The target is sirohydrochlorin ferrochelatase from Clostridia: MDGVLILAHGSRRHETDRILRSLTQKVKDKTGEELIYSAYLQFSQQNLEVGVEYLIEKGASKIKVIPMFLFDGIHVTQDIPQELNMIMTKHPGIEIKMGKPLGDDDRIADIIKDRIHSLD

The starting design is a 93-residue minibinder: MNLEEVKAEYRRMIEAMPRKFEEAVREYRRMRREGREQEAYNMLWRRLRMLSVKMFLFLERNGFVPEDIPELWDESNALYFELKARVEELARQ

The site centres on a target loop, Phe43 to Asn47, and the following helix, which presents Val50 and Tyr54 among charged side chains. Binder helix 2 lies against that helix, and binder helix 3 meets the loop. The binder's connecting loop reaches another target helix bearing His14, Asp17, Arg18 and Arg21. All structures and binding changes here are computed, not measured.

## Candidate 1

Q: Could p.Phe56Leu boost binding to the target?

A: Yes, it is predicted to boost binding greatly. In binder helix 2, Phe56 rests against target Gln45, Gln46 and Val50. Leucine keeps Gln46 and reaches Tyr54, while binder Ser52 and Val53 settle against target Val50. A smaller side chain may let the helix seat better, outweighing hydrogen bonds lost elsewhere. This candidate becomes the parent sequence.

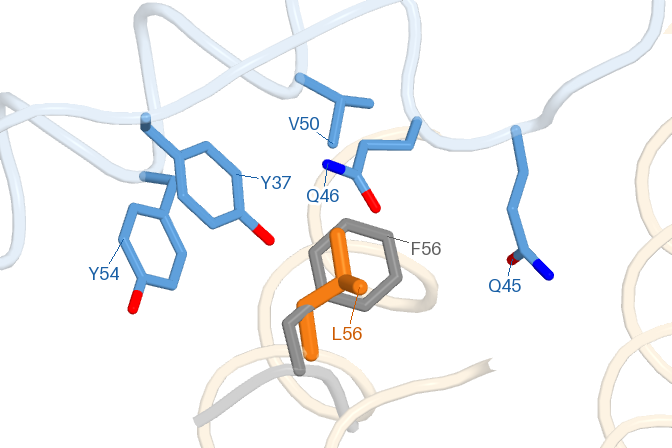
Binder p.Phe56Leu, with the old side chain gray, the new one orange, and target Gln45, Gln46, Val50 and Tyr54 blue. Here and below, any dashes link polar atoms that lie close in one sampled model; the discussion ignores those that don't recur across predictions.

## Candidate 2

Q: Does the p.Ser52Pro variant represent an improvement in binding?

A: Yes, a predicted improvement. This helix 2 position loses its hydrogen bond to target Gln45 but still touches Gln45 and Val50, and binder Asn77 gains packing against Gln45. Proline often strains a helix, but here the fit of its compact ring may repay that cost. The substitution joins the parent sequence.

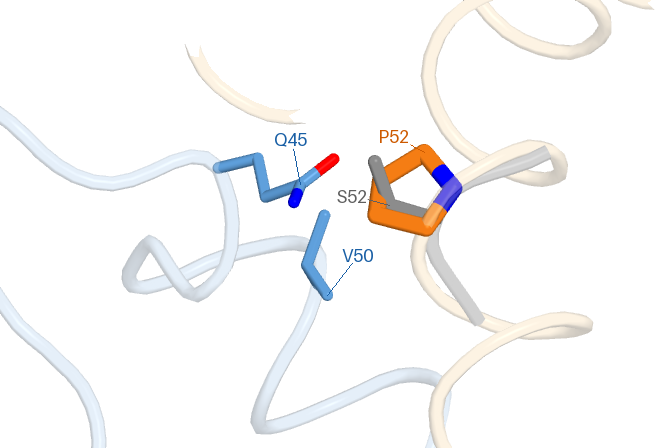
Binder p.Ser52Pro beside target Gln45 and Val50.

## Candidate 3

Q: Is p.Phe81Leu likely to hurt the interaction?

A: Yes, it is predicted to hurt. In binder helix 3, Phe81 covers target Phe43 and Ser44, whereas leucine reaches only Phe43. Binder Arg46 also loses its salt bridge to target Glu53. A broad ring probably covers this loop better. The parent sequence stands.

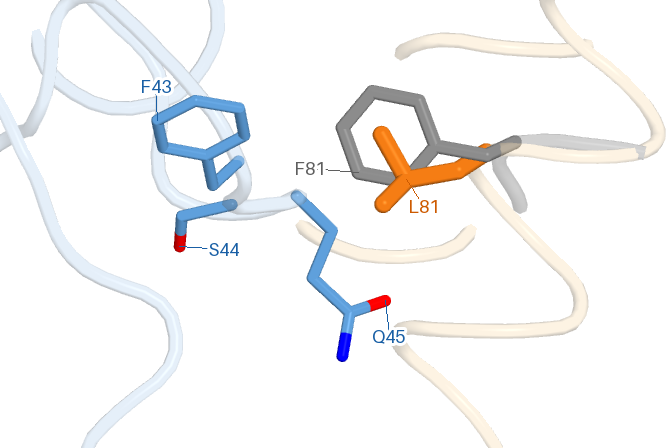
Binder p.Phe81Leu beside target Phe43, Ser44 and Gln45.

## Candidate 4

Q: Could p.Trp45Ser strengthen binding?

A: No, predicted binding stays about level. Neither residue at this helix 2 position holds a steady contact with the target, which suggests that the large ring contributes little. The substitution is not kept at this step.

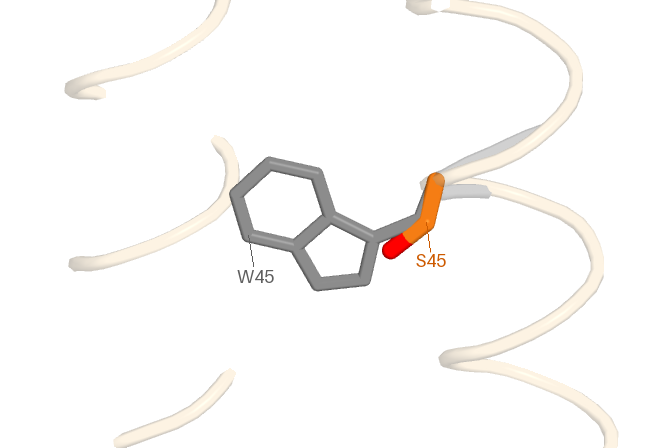
Binder p.Trp45Ser, with no target residue near enough to draw.

## Candidate 5

Q: Does p.Glu67Lys + p.Trp73Ser improve on the parent sequence?

A: No, it is a large predicted regression. Binder loop residue Glu67 forms a salt bridge with target Arg21, and Trp73 in helix 3 lies against target Gln45 and Gln46. The variant cannot be placed reliably, so its contacts are unknown. Charge reversal near an arginine and loss of a broad ring could both contribute. Neither substitution is kept.

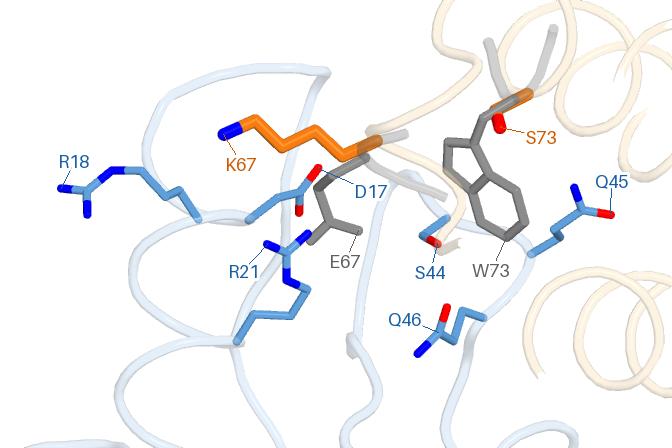
Binder p.Glu67Lys + p.Trp73Ser with target Asp17, Arg21, Gln45 and Gln46.

## Candidate 6

Q: Would p.Pro52Ala be expected to hurt the interaction?

A: Yes, it is predicted to hurt a great deal. Alanine still touches target Gln45 and Val50, but other contacts drop away: binder Arg46 with target Glu53, Leu56 with target Tyr54, and the packing of Asn77 against target Gln45. Although alanine favors helices, proline may set a local shape that positions these residues. The parent sequence keeps Pro52.

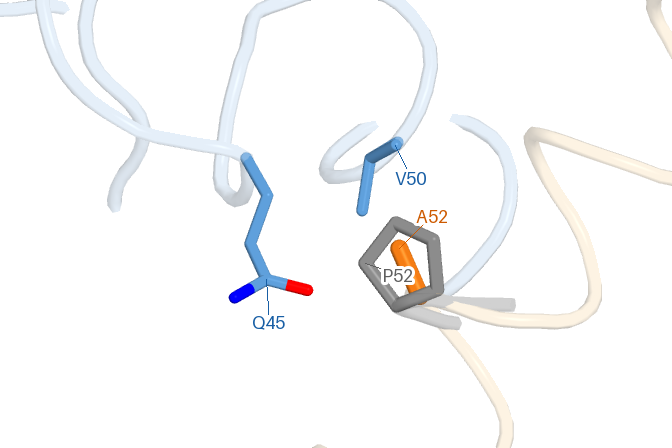
Binder p.Pro52Ala beside target Gln45 and Val50.

## Candidate 7

Q: Could p.Trp73Leu + p.Asn77Gln boost binding?

A: No, predicted binding falls sharply. In helix 3, Leu73 only grazes the target where tryptophan lay against Gln45 and Gln46. Binder Asn77 hydrogen-bonds to the backbone of target Phe43 and Gln45, while the longer glutamine keeps only the Gln45 bond. Either change may loosen the hold on the loop, and neither is kept.

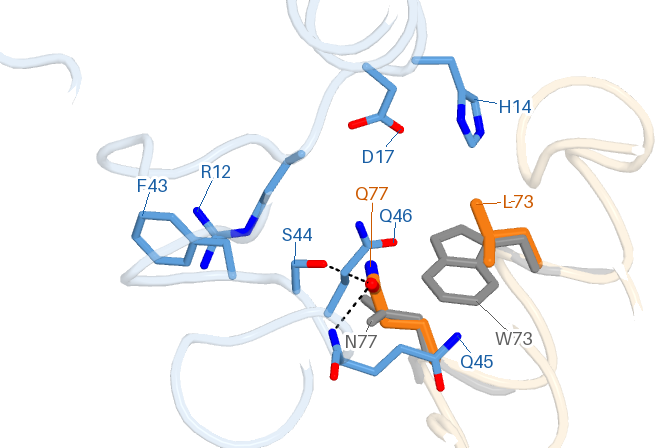
Binder p.Trp73Leu + p.Asn77Gln with target His14, Phe43, Ser44, Gln45 and Gln46.

## Candidate 8

Q: Is p.Leu56Tyr + p.Trp73Met an improvement in binding?

A: No, a large regression is predicted. Binder Tyr56 touches target Gln45 and Gln46 but leaves Tyr54, much like the starting phenylalanine. Binder Met73 merely brushes target Gln45. Too much bulk at 56 and too little at 73 is a plausible reading, though the effects are not separated. The parent sequence is unchanged.

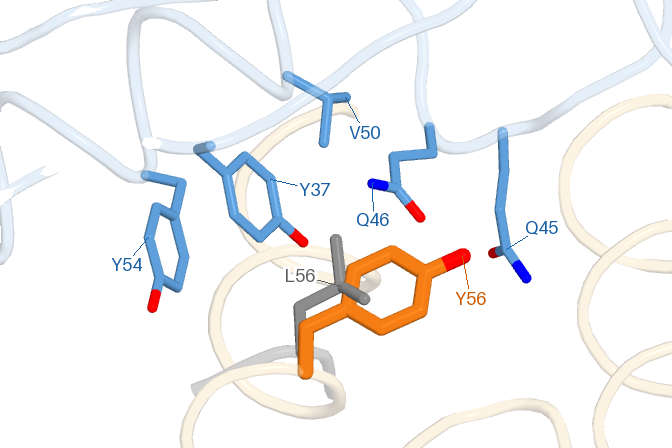
Binder p.Leu56Tyr with target Gln45, Gln46, Val50 and Tyr54.

## Candidate 9

Q: Could you tell me whether p.Leu57Glu + p.Phe81Leu is likely to hurt the interaction?

A: Yes, the predicted harm is large. In helix 2, Leu57 lies against target Tyr54, Glu57 and Lys58. Glutamate keeps the Tyr54 contact but puts a negative charge near target Glu57, while binder Leu81 has no stable contact. Repulsion may add to the cost already seen for p.Phe81Leu alone. Both are set aside.

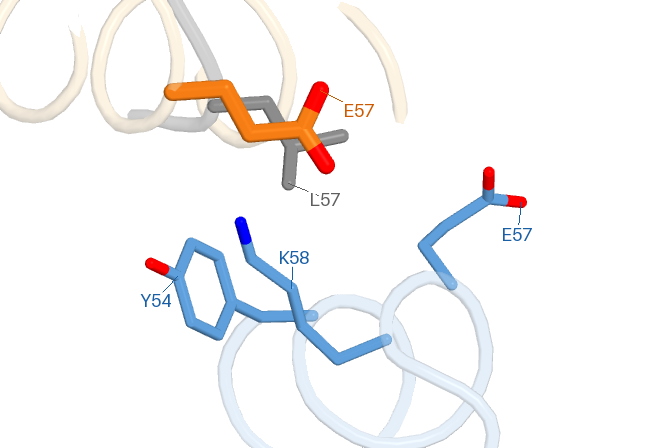
Binder p.Leu57Glu beside target Tyr54, Glu57 and Lys58.

## Candidate 10

Q: Could p.Glu67Val + p.Asn77Ser tighten binding?

A: No, the pair is predicted to reduce binding. Binder Val67 touches target Asp17 and Arg18 but cannot form the salt bridge to Arg21. Binder Ser77 stays against target Gln45 without asparagine's hydrogen bonds to the loop backbone. Either polar loss could explain the result, and the parent sequence stands.

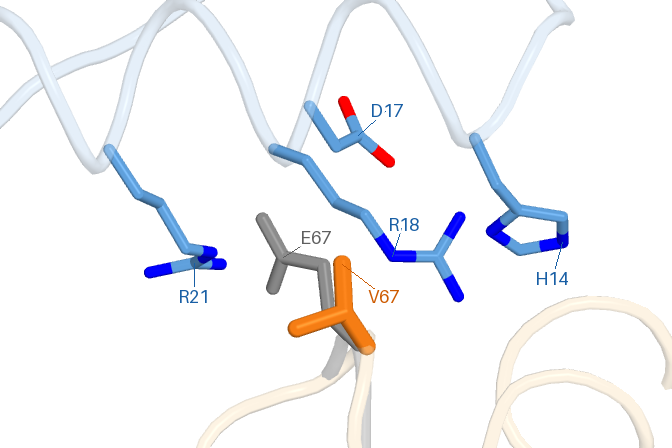
Binder p.Glu67Val with target His14, Asp17, Arg18 and Arg21.

## Candidate 11

Q: Does p.Glu60Val + p.Phe81Tyr represent an improvement?

A: No, it is a large computed regression, with no dependable bound arrangement. Valine in helix 2 removes the charge that pairs with target Lys58. Tyrosine adds a hydroxyl to the ring that covers target Phe43 and Ser44. Without new contacts to compare, the cause stays uncertain. Neither is carried forward.

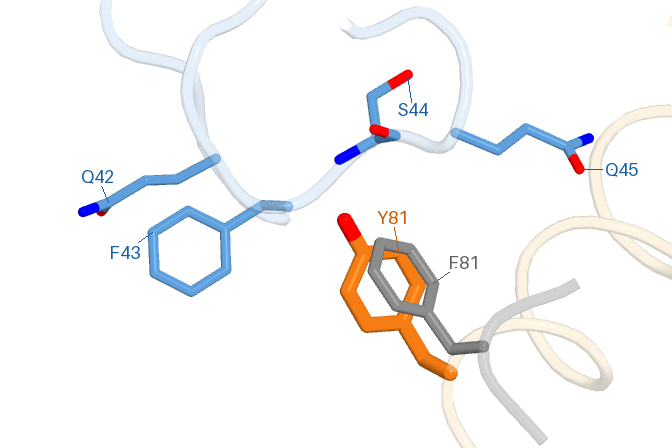
Binder p.Phe81Tyr with target Gln42, Phe43, Ser44 and Gln45.

## Candidate 12

Q: Is p.Trp45Ser + p.Arg49Ala likely to hurt the interaction?

A: No, it is actually predicted to help. In helix 2, Arg49 forms salt bridges with target Glu49 and Glu53 but sits near the target's positive Lys90. Alanine simply rests against Glu49, and binder Ser45 now hydrogen-bonds to target Glu49 and Lys90. Binder Asn42 and Arg46 gain contact with target Lys90 and His91, respectively, although Leu56 and Leu57 lose some packing.

Since p.Trp45Ser alone is about neutral, removing the arginine may relieve repulsion and let the serine reach its partners. Both substitutions enter the parent sequence.

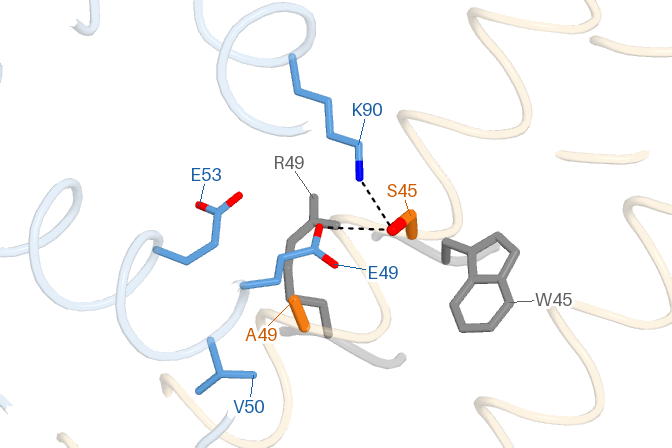
Binder p.Trp45Ser + p.Arg49Ala with target Glu49, Val50, Glu53 and Lys90.

## Candidate 13

Q: Could p.Val53Phe boost binding?

A: No, it is expected to reduce binding. In helix 2, Val53 nestles among target Val50, Glu53 and Tyr54. Phenylalanine trades Val50 for Glu57, and binder Ser45, Arg46 and Met50 each lose contact with a target partner. The ring may be too bulky for close seating. The parent sequence keeps valine.

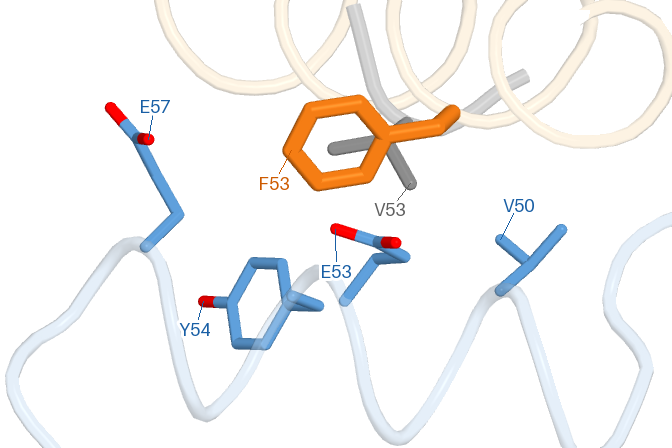
Binder p.Val53Phe with target Val50, Glu53, Tyr54 and Glu57.

## Candidate 14

Q: Does the p.Pro52His + p.Val53Leu variant improve binding?

A: No, it is a predicted regression. Binder His52 hydrogen-bonds to target Gln45 but gives up proline's packing against Gln45 and Val50. Binder Leu53 keeps valine's partners. This points tentatively to position 52, though leucine's extra bulk may also matter. Neither is kept.

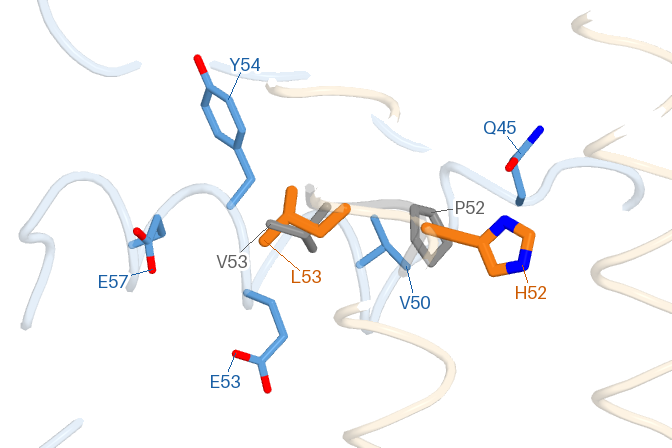
Binder p.Pro52His + p.Val53Leu with target Gln45, Val50, Glu53 and Tyr54.

## Candidate 15

Q: Would p.Trp73Leu on its own hurt the interaction?

A: Yes, it is expected to hurt. Leucine touches target His14 in place of Gln45 and Gln46, and binder Glu67 comes close to the like-charged target Asp17. Tryptophan's flat face probably suits the glutamines in a way smaller side chains cannot match. The parent sequence retains Trp73.

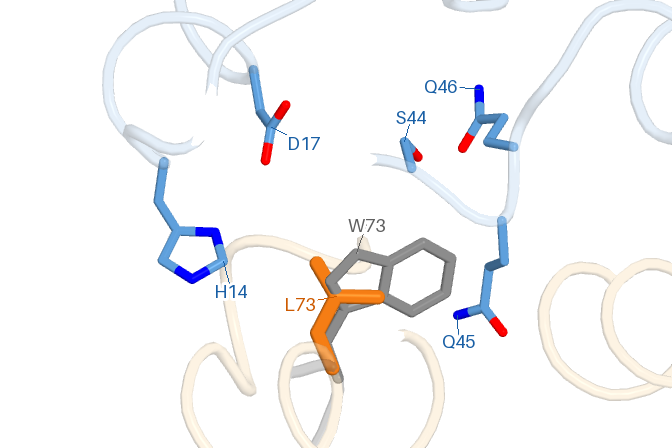
Binder p.Trp73Leu with target His14, Asp17, Gln45 and Gln46.

## Candidate 16

Q: Could p.Asp74Ser strengthen binding?

A: No, modelled binding stays about level. In helix 3, Asp74 hydrogen-bonds to target His14, while serine makes no lasting contact. The bond may be worth little because water can replace it. The substitution is not adopted.

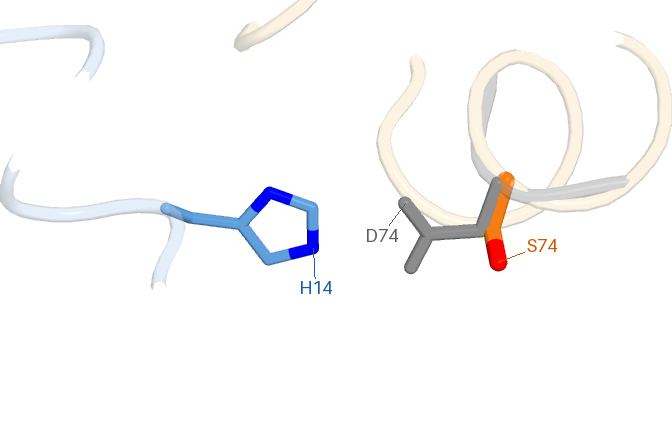
Binder p.Asp74Ser beside target His14.

## What the predictions favor

The best design is candidate 12, which carries p.Trp45Ser + p.Arg49Ala + p.Ser52Pro + p.Phe56Leu and is predicted to bind far better than the start: MNLEEVKAEYRRMIEAMPRKFEEAVREYRRMRREGREQEAYNMLSRRLAMLPVKMLLFLERNGFVPEDIPELWDESNALYFELKARVEELARQ

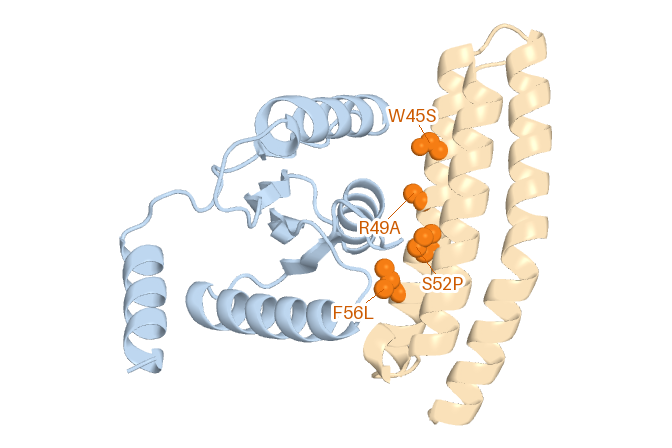
The final complex, with the target pale blue, the binder pale orange, and side chains that differ from the start as orange spheres.

Along binder helix 2, the predictions favor compact nonpolar side chains: Pro52, Val53, Leu56 and probably Leu57, over target Gln45, Gln46, Val50 and Tyr54. Near target Glu49 and Lys90, they favor the small pair Ser45 and Ala49.

On helix 3, they favor broad aromatic rings, Trp73 and Phe81, against the target loop. Binder Asn77 bonds to that loop's backbone, and Glu60 and Glu67 pair with target Lys58 and Arg21. These polar residues look worth keeping, although each is changed only alongside another substitution. Binder Asp74 appears dispensable.

The predictions argue against aromatic bulk at binder positions 53 and 56, replacing Pro52, and shrinking the rings at 73 and 81. Less certainly, they also disfavor placing like charges together, as with binder Arg49 near target Lys90 or a binder glutamate near target Glu57.